User: The target is the crossover junction endodeoxyribonuclease RusA from Planctomycetota.

Target sequence: MLLVEVPHPPSINHYWRRVGPRTLISKGGREFRRDVCRLLRDMEVRPITGPLSVDVLIHPPDRRRRDIDNVLKALLDALQHGGAYEDDNQIVDLSIHKRCPIKGGKAIVRIEETDGRLCPQLSPRK

Starting minibinder: QEKEKEEKRKLLQKLIKKVLKKVKKNPGESFSEQVKRAKEIVKREFKKRGASPKVMKKVFKIIKQYIKLLKEMEKDLQ

Here is the predicted structure of the unmutated complex.
């Protein structure tokens, strides 16, 4: 199991940028990825192998309207780059919950190894 | 040295799992009571292994953060 608190992720629209035929990570994206990598290193994280269950708790930085999923791709990319898992295709269960704003925002992530069942009877989190 | 580093990480994961199981088993305990119990568990495991006080303090800091985040997440997800 991994439990980590990270900065509020950038929206996917601000994580990547297009430079000619290339898609590159933005400055804000690089800063977020760097912060996540540091946090995972400080927590002594090793990649979790096998099927994963991921639960995300989002505290936005303000009360602006935001689609709950806008931050997911940036968050999951940064966690992979930081070594929480080798590939986000390992994720078989995913939840995200938006909560009250907190000054500066944050996200709390729980990552657990799960049974890896591919059948419809896979039990979520209970 | 890489082998020893990996063994320390395995011990850390074992301790995290043990501590969080006790936190879940005792949901009425305060954060400070759970931290005190976790400190006792960490000390006992490190006494058996003869590990340095610096390593023990680092491991305890990580485990304390896990307790904090588990309580915060379970409270908010209810």

All structures and binding changes here are computed, not measured.

The first mutant changes binder tyrosine 66 to methionine and leucine 77 to valine. Where does it land relative to the baseline, our starting design?

Reply: Tyr66 rests on target Leu2, Leu3 and Met43, and Leu77 on target Leu57 and His97. The mutant is predicted to land far below. Methionine keeps only Leu3 and valine has no steady partner, so lost packing probably explains it.

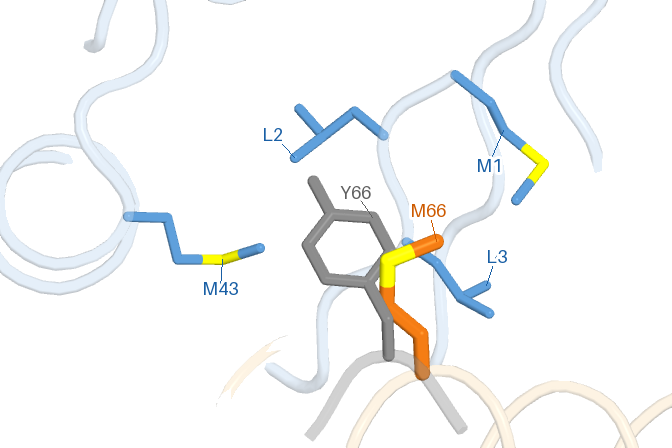
Tyrosine 66 to methionine, with the old side chain gray, the new orange, and target Leu2, Leu3 and Met43 blue. Each close-up shows one of several predicted models, with close polar atoms joined by dashes; the text counts only contacts that most of the models share.

User: Does changing tyrosine 66 to tryptophan and glutamate 72 to aspartate improve binding?

Reply: Tyr66 covers the patch just described; Glu72 pairs with target Lys106 and touches Ile108, near Glu5. Predicted binding is much worse. No reliable pose emerges, so contacts cannot say why.

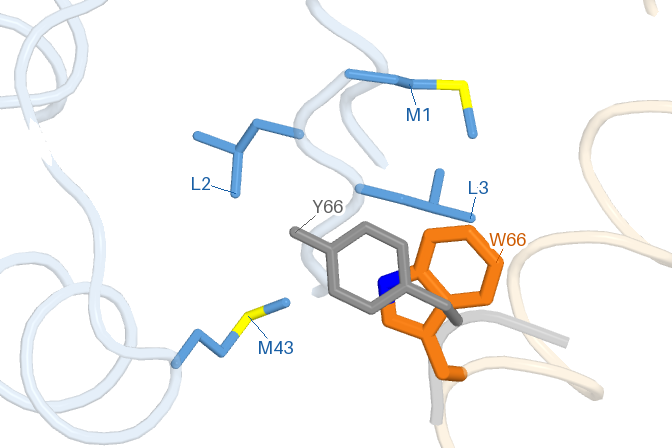
Tyrosine 66 to tryptophan beside target Leu2, Leu3 and Met43.

User: Would leucine 20 to glutamine with glutamate 72 to arginine be preferred?

Reply: Leu20 touches target Met1, while Glu72 bridges to target Lys106. The baseline is predicted to bind better. Glutamine only grazes Met1, and arginine keeps Ile108 but brings positive charge near Lys106. Either could hurt.

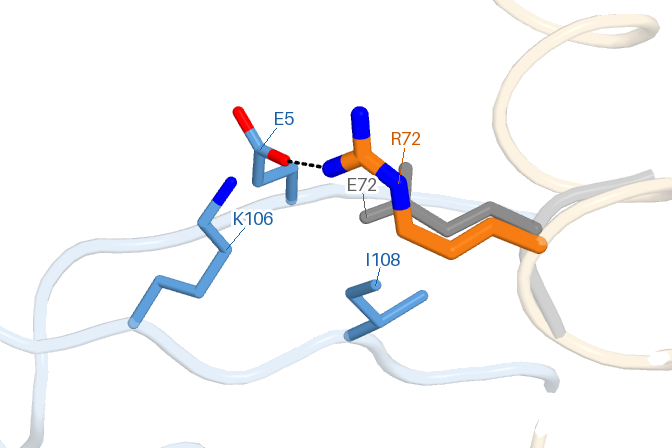
Glutamate 72 to arginine near target Glu5, Lys106 and Ile108.

User: Where does leucine 69 to tyrosine with glutamate 72 to aspartate land?

Reply: Leu69 lies against target Leu3, Val4, Glu5 and Ile108, sharing the last with binder Glu72. Predictions put the mutant far below, without a dependable pose. Tyrosine may be too bulky, though the shorter aspartate could also contribute.

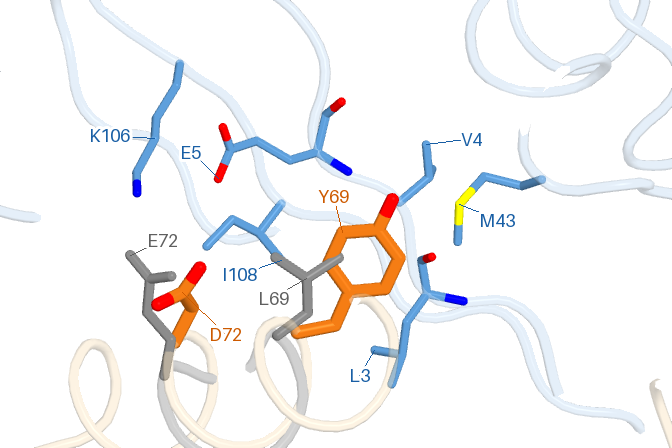
Leucine 69 to tyrosine and glutamate 72 to aspartate, overlaid on the baseline pose by target Leu3, Lys106 and Ile108.

User: Do glutamate 72 to lysine and aspartate 76 to histidine make it stick better?

Reply: Glu72 sits near target Glu5 and Lys106; Asp76 touches target Leu57 and makes a backbone hydrogen bond to Arg99. Predicted binding stays about level, so the baseline stands. Lysine pairs with Glu5 and keeps Ile108, perhaps just trading salt bridges, while histidine adds target His59.

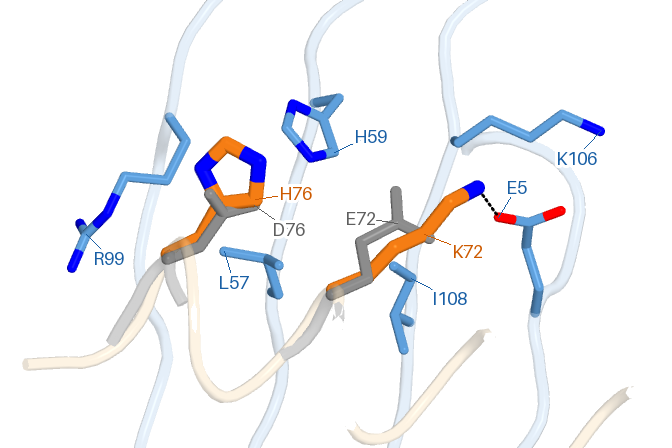
Glutamate 72 to lysine and aspartate 76 to histidine near target Glu5, His59 and Arg99.

User: Would glutamate 6 to lysine with tyrosine 66 to leucine be favored?

Reply: Glu6 pairs with target Arg46, and Tyr66 covers target Leu2, Leu3 and Met43. Predictions strongly favor the baseline. The mutant's placement is uncertain, but charge reversal and losing the ring are both plausible costs.

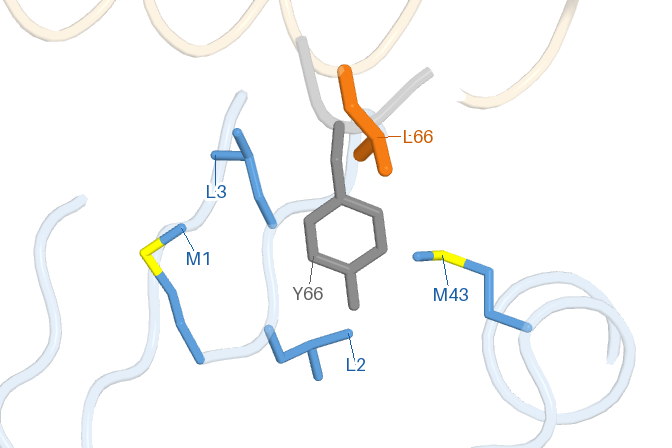
Tyrosine 66 to leucine beside target Leu2, Leu3 and Met43.

User: Where does lysine 8 to phenylalanine with methionine 73 to phenylalanine land?

Reply: Lys8 has no steady partner; Met73 lies on target strand residues Asp55, Leu57, Ile108 and Arg110. The mutant is predicted above the baseline and replaces it. Phe8 reaches target Glu44, and Phe73 adds target Leu3 and Val109. A flat ring may cover the strands better, though either mutation could supply the gain.

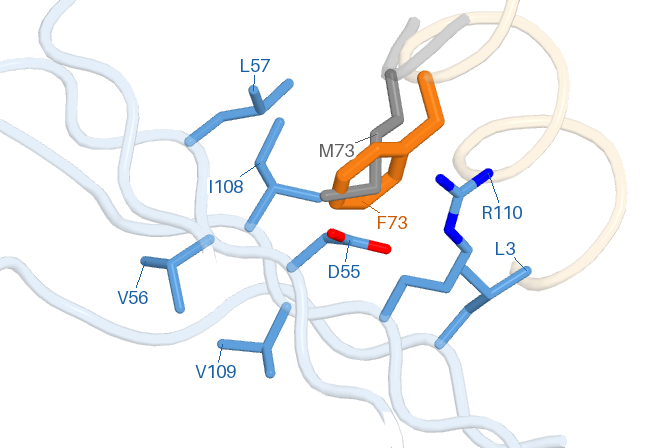
Methionine 73 to phenylalanine among target Leu3, Leu57, Ile108 and Val109.

User: Do lysine 58 to glutamine and isoleucine 62 to phenylalanine strengthen binding?

Reply: Lys58 forms a salt bridge with target Glu44, and Ile62 touches target Met43 and Glu44. Modelled binding is much weaker. Glutamine merely brushes target Asp42, while phenylalanine meets Asp42 and Met43. Both let go of Glu44, a likely cost.

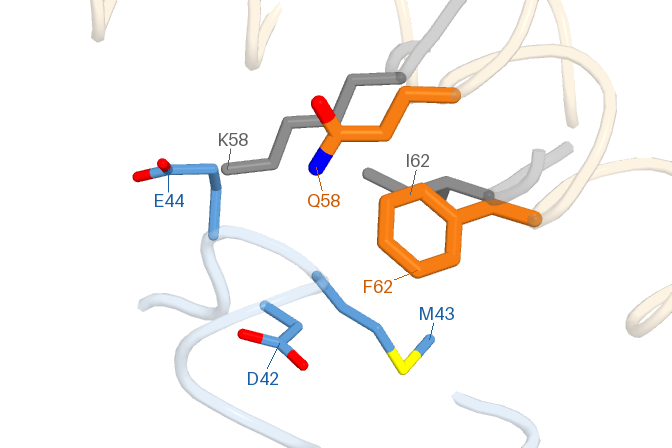
Isoleucine 62 to phenylalanine and lysine 58 to glutamine by target Asp42, Met43 and Glu44.

User: Would leucine 12 to isoleucine with isoleucine 62 to alanine be preferred?

Reply: Both original residues touch target Glu44, and Ile62 also meets target Met43. The baseline is expected to bind far better. Neither replacement holds a steady contact, suggesting that reach and shape matter here.

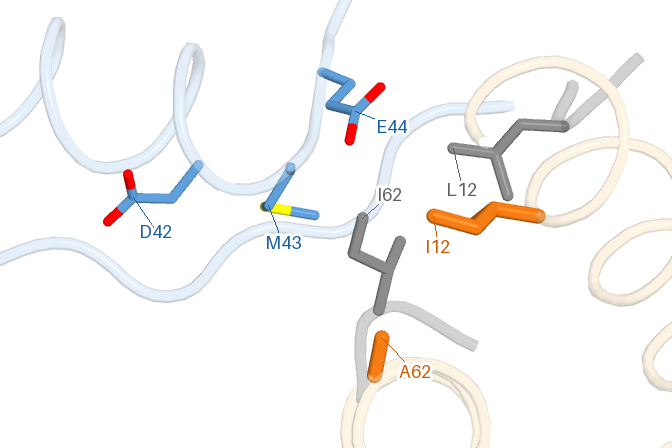
Isoleucine 62 to alanine and leucine 12 to isoleucine by target Met43 and Glu44.

User: Where does phenylalanine 8 to asparagine with phenylalanine 73 to aspartate stand?

Reply: Phe8 leans on target Glu44, and Phe73 spans the target's strands. The mutant is predicted far below, with no trustworthy pose. Aspartate probably suits that largely hydrophobic patch poorly, especially beside target Asp55, but both rings go at once.

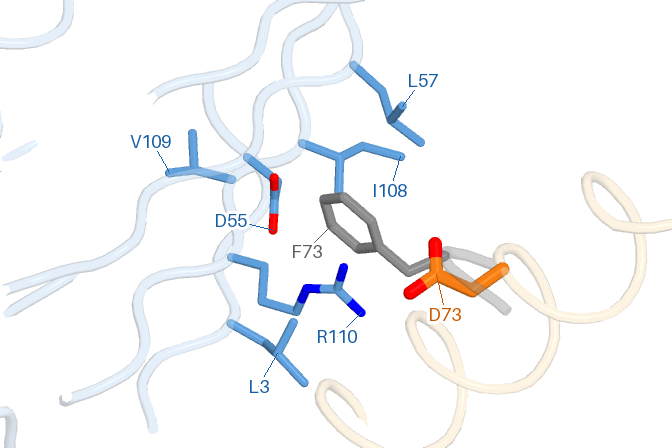
Phenylalanine 73 to aspartate, overlaid on the baseline pose by target Asp55, Leu57 and Ile108.

User: Do glutamate 6 to asparagine and leucine 69 to glutamine help binding?

Reply: Glu6 pairs with target Arg46; Leu69 contacts target Leu3, Val4, Glu5 and Ile108. Predicted binding drops sharply. Asparagine loses Arg46 and glutamine only skims Leu3 and Glu5, so both charge pairing and nonpolar packing seem to suffer.

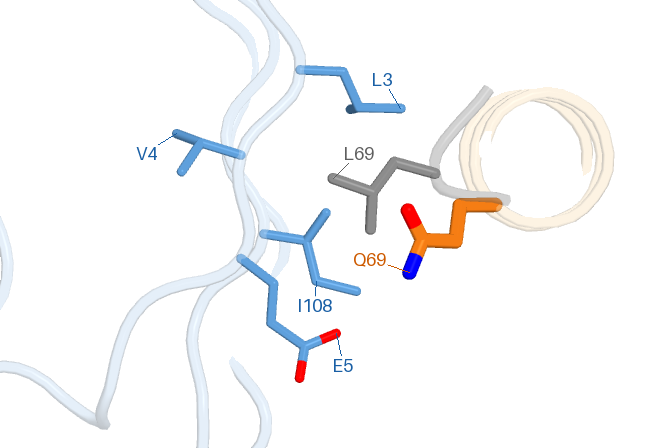
Leucine 69 to glutamine beside target Leu3, Val4, Glu5 and Ile108.

User: Would lysine 24 to tryptophan with isoleucine 62 to glutamate be favored?

Reply: Lys24 hardly reaches target Met1, while Ile62 rests on target Met43 and Glu44. The baseline is predicted to bind far better. The mutant has no clear pose; its new glutamate may repel target Asp42 and Glu44.

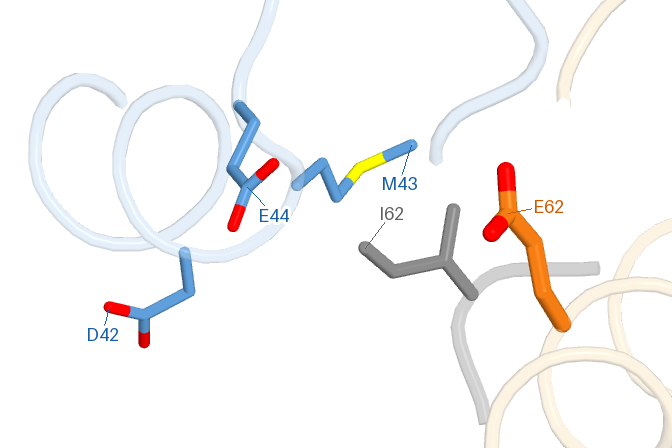
Isoleucine 62 to glutamate near target Asp42, Met43 and Glu44.

User: Where does lysine 5 to arginine with glutamate 72 to isoleucine land?

Reply: Lys5 grazes target Glu44, and in this baseline Glu72 just sits near the like-charged target Glu5. The mutant is predicted above and becomes the baseline. Arg5 bridges to target Glu44, and Ile72 settles on target Ile108. The new charge pair, the swap of repulsion for packing, or both may help.

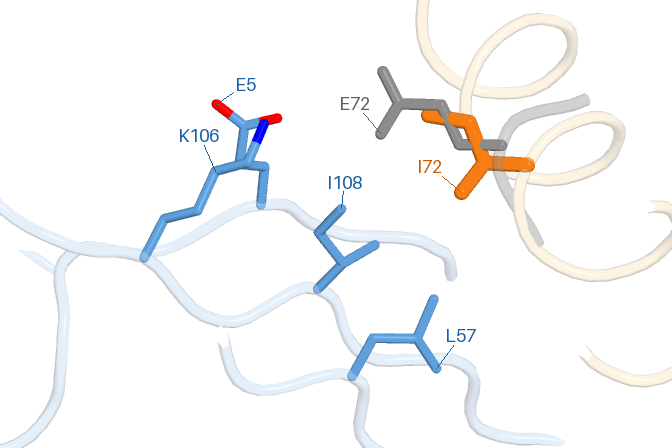
Glutamate 72 to isoleucine near target Glu5, Lys106 and Ile108.

User: Do isoleucine 16 to lysine and leucine 77 to phenylalanine tighten binding?

Reply: Ile16 has no lasting target contact; Leu77 touches target Asp55, Leu57 and His97. Computed binding is much worse. Lysine brushes target Met43 and phenylalanine adds target Arg110, which does not explain the drop. Lost packing of binder Glu6 and Lys10 against target Arg46 might contribute.

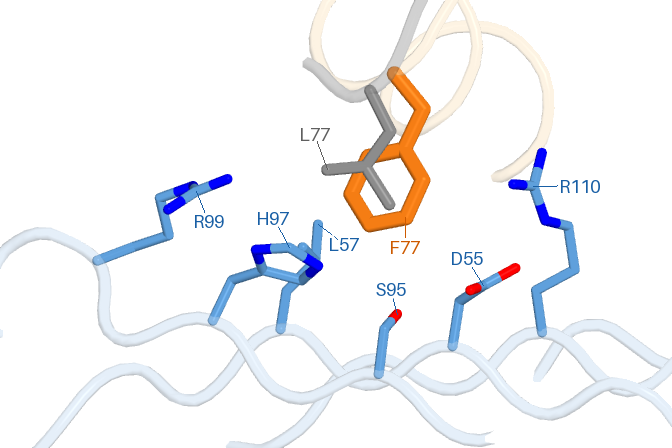
Leucine 77 to phenylalanine among target Asp55, Leu57, His97 and Arg110.

User: Would leucine 20 to lysine with valine 35 to alanine be preferred?

Reply: Leu20 now skims target Met1 and Leu3; Val35, in the binder's second helix, has no steady target partner. Predictions strongly prefer the baseline. Lysine rests on Met1 and alanine stays clear, while binder Lys10 and Gln13 lose target Arg46. Removing hydrophobic bulk may unsettle the binder's own fold.

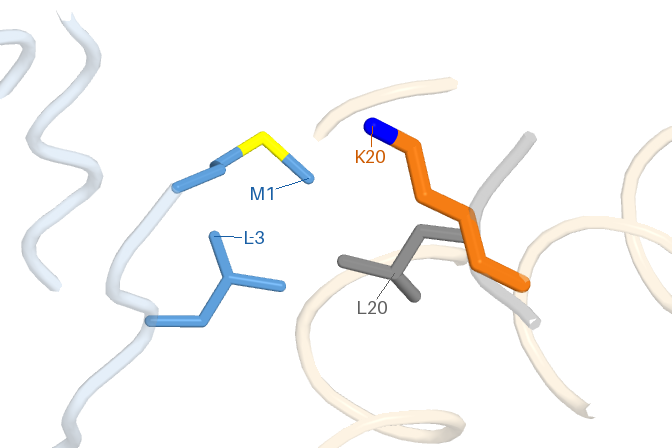
Leucine 20 to lysine beside target Met1 and Leu3.

User: Where does glutamine 13 to aspartate with lysine 39 to arginine stand?

Reply: Gln13 hydrogen-bonds to target Arg46, and Lys39 lacks a steady contact. The mutant is predicted on par, so the baseline stays. Aspartate forms a salt bridge with Arg46, apparently an even exchange, and the new arginine finds no target partner.

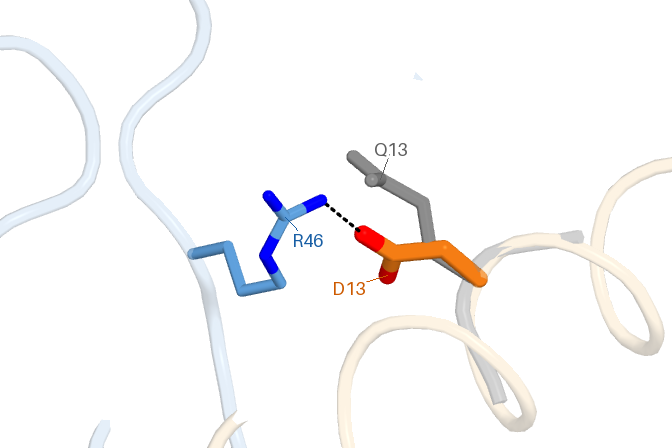
Glutamine 13 to aspartate beside target Arg46.

User: Do glutamate 6 to aspartate and phenylalanine 73 to tryptophan improve binding?

Reply: Glu6 pairs with target Arg46, and Phe73 covers the strands, including target Leu3. Predicted binding is worse. Aspartate keeps the salt bridge but loses packing. Tryptophan trades Leu3 for target Val56, and binder Ile72 leaves target Ile108, so the larger ring may disturb the fit.

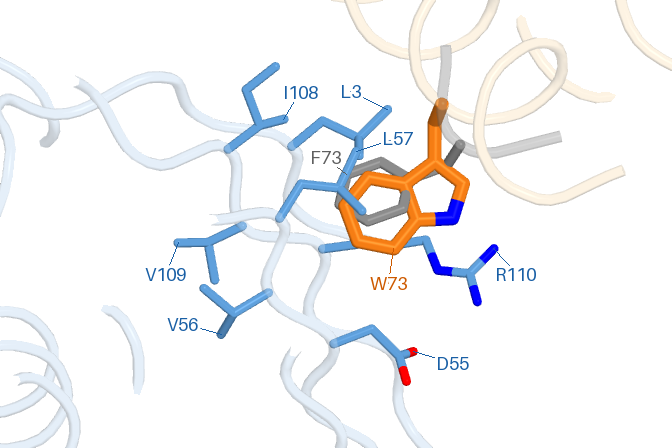
Phenylalanine 73 to tryptophan among target Leu3, Val56, Leu57 and Ile108.

User: Which design is best overall, and what does this target want?

Reply: The best carries lysine 5 to arginine, lysine 8 to phenylalanine, glutamate 72 to isoleucine and methionine 73 to phenylalanine. It is predicted to bind far better than the start, with a confidently modelled interface.

Final sequence: QEKEREEFRKLLQKLIKKVLKKVKKNPGESFSEQVKRAKEIVKREFKKRGASPKVMKKVFKIIKQYIKLLKIFEKDLQ

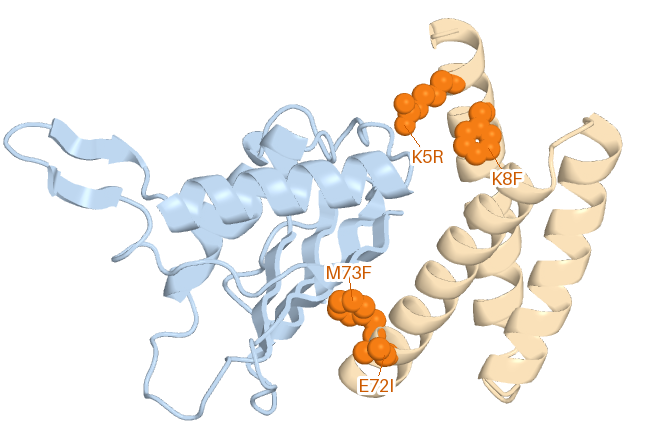
The final complex, with the target pale blue, the binder pale orange and the mutated side chains as orange spheres.

Predictions favor a hydrophobic face on the binder's third helix. Leu69, Leu70, Ile72, Phe73 and Leu77 cover the strands around target Leu3, Leu57 and Ile108, while binder Ile62 and Tyr66 hold target Met43. They also favor complementary partners for the adjoining loop: binder Arg5, Arg9 and Lys58 for target Glu44, with binder Phe8 and Leu12 packed alongside, and an acid at binder position 6 plus glutamine or aspartate at 13 for target Arg46.

They disfavor mutants that replace binder Tyr66, Ile62 or Leu69, resize Leu77, put aspartate or tryptophan at 73, or make 16 or 20 polar. Since the mutations come in pairs, each single-position preference remains an inference.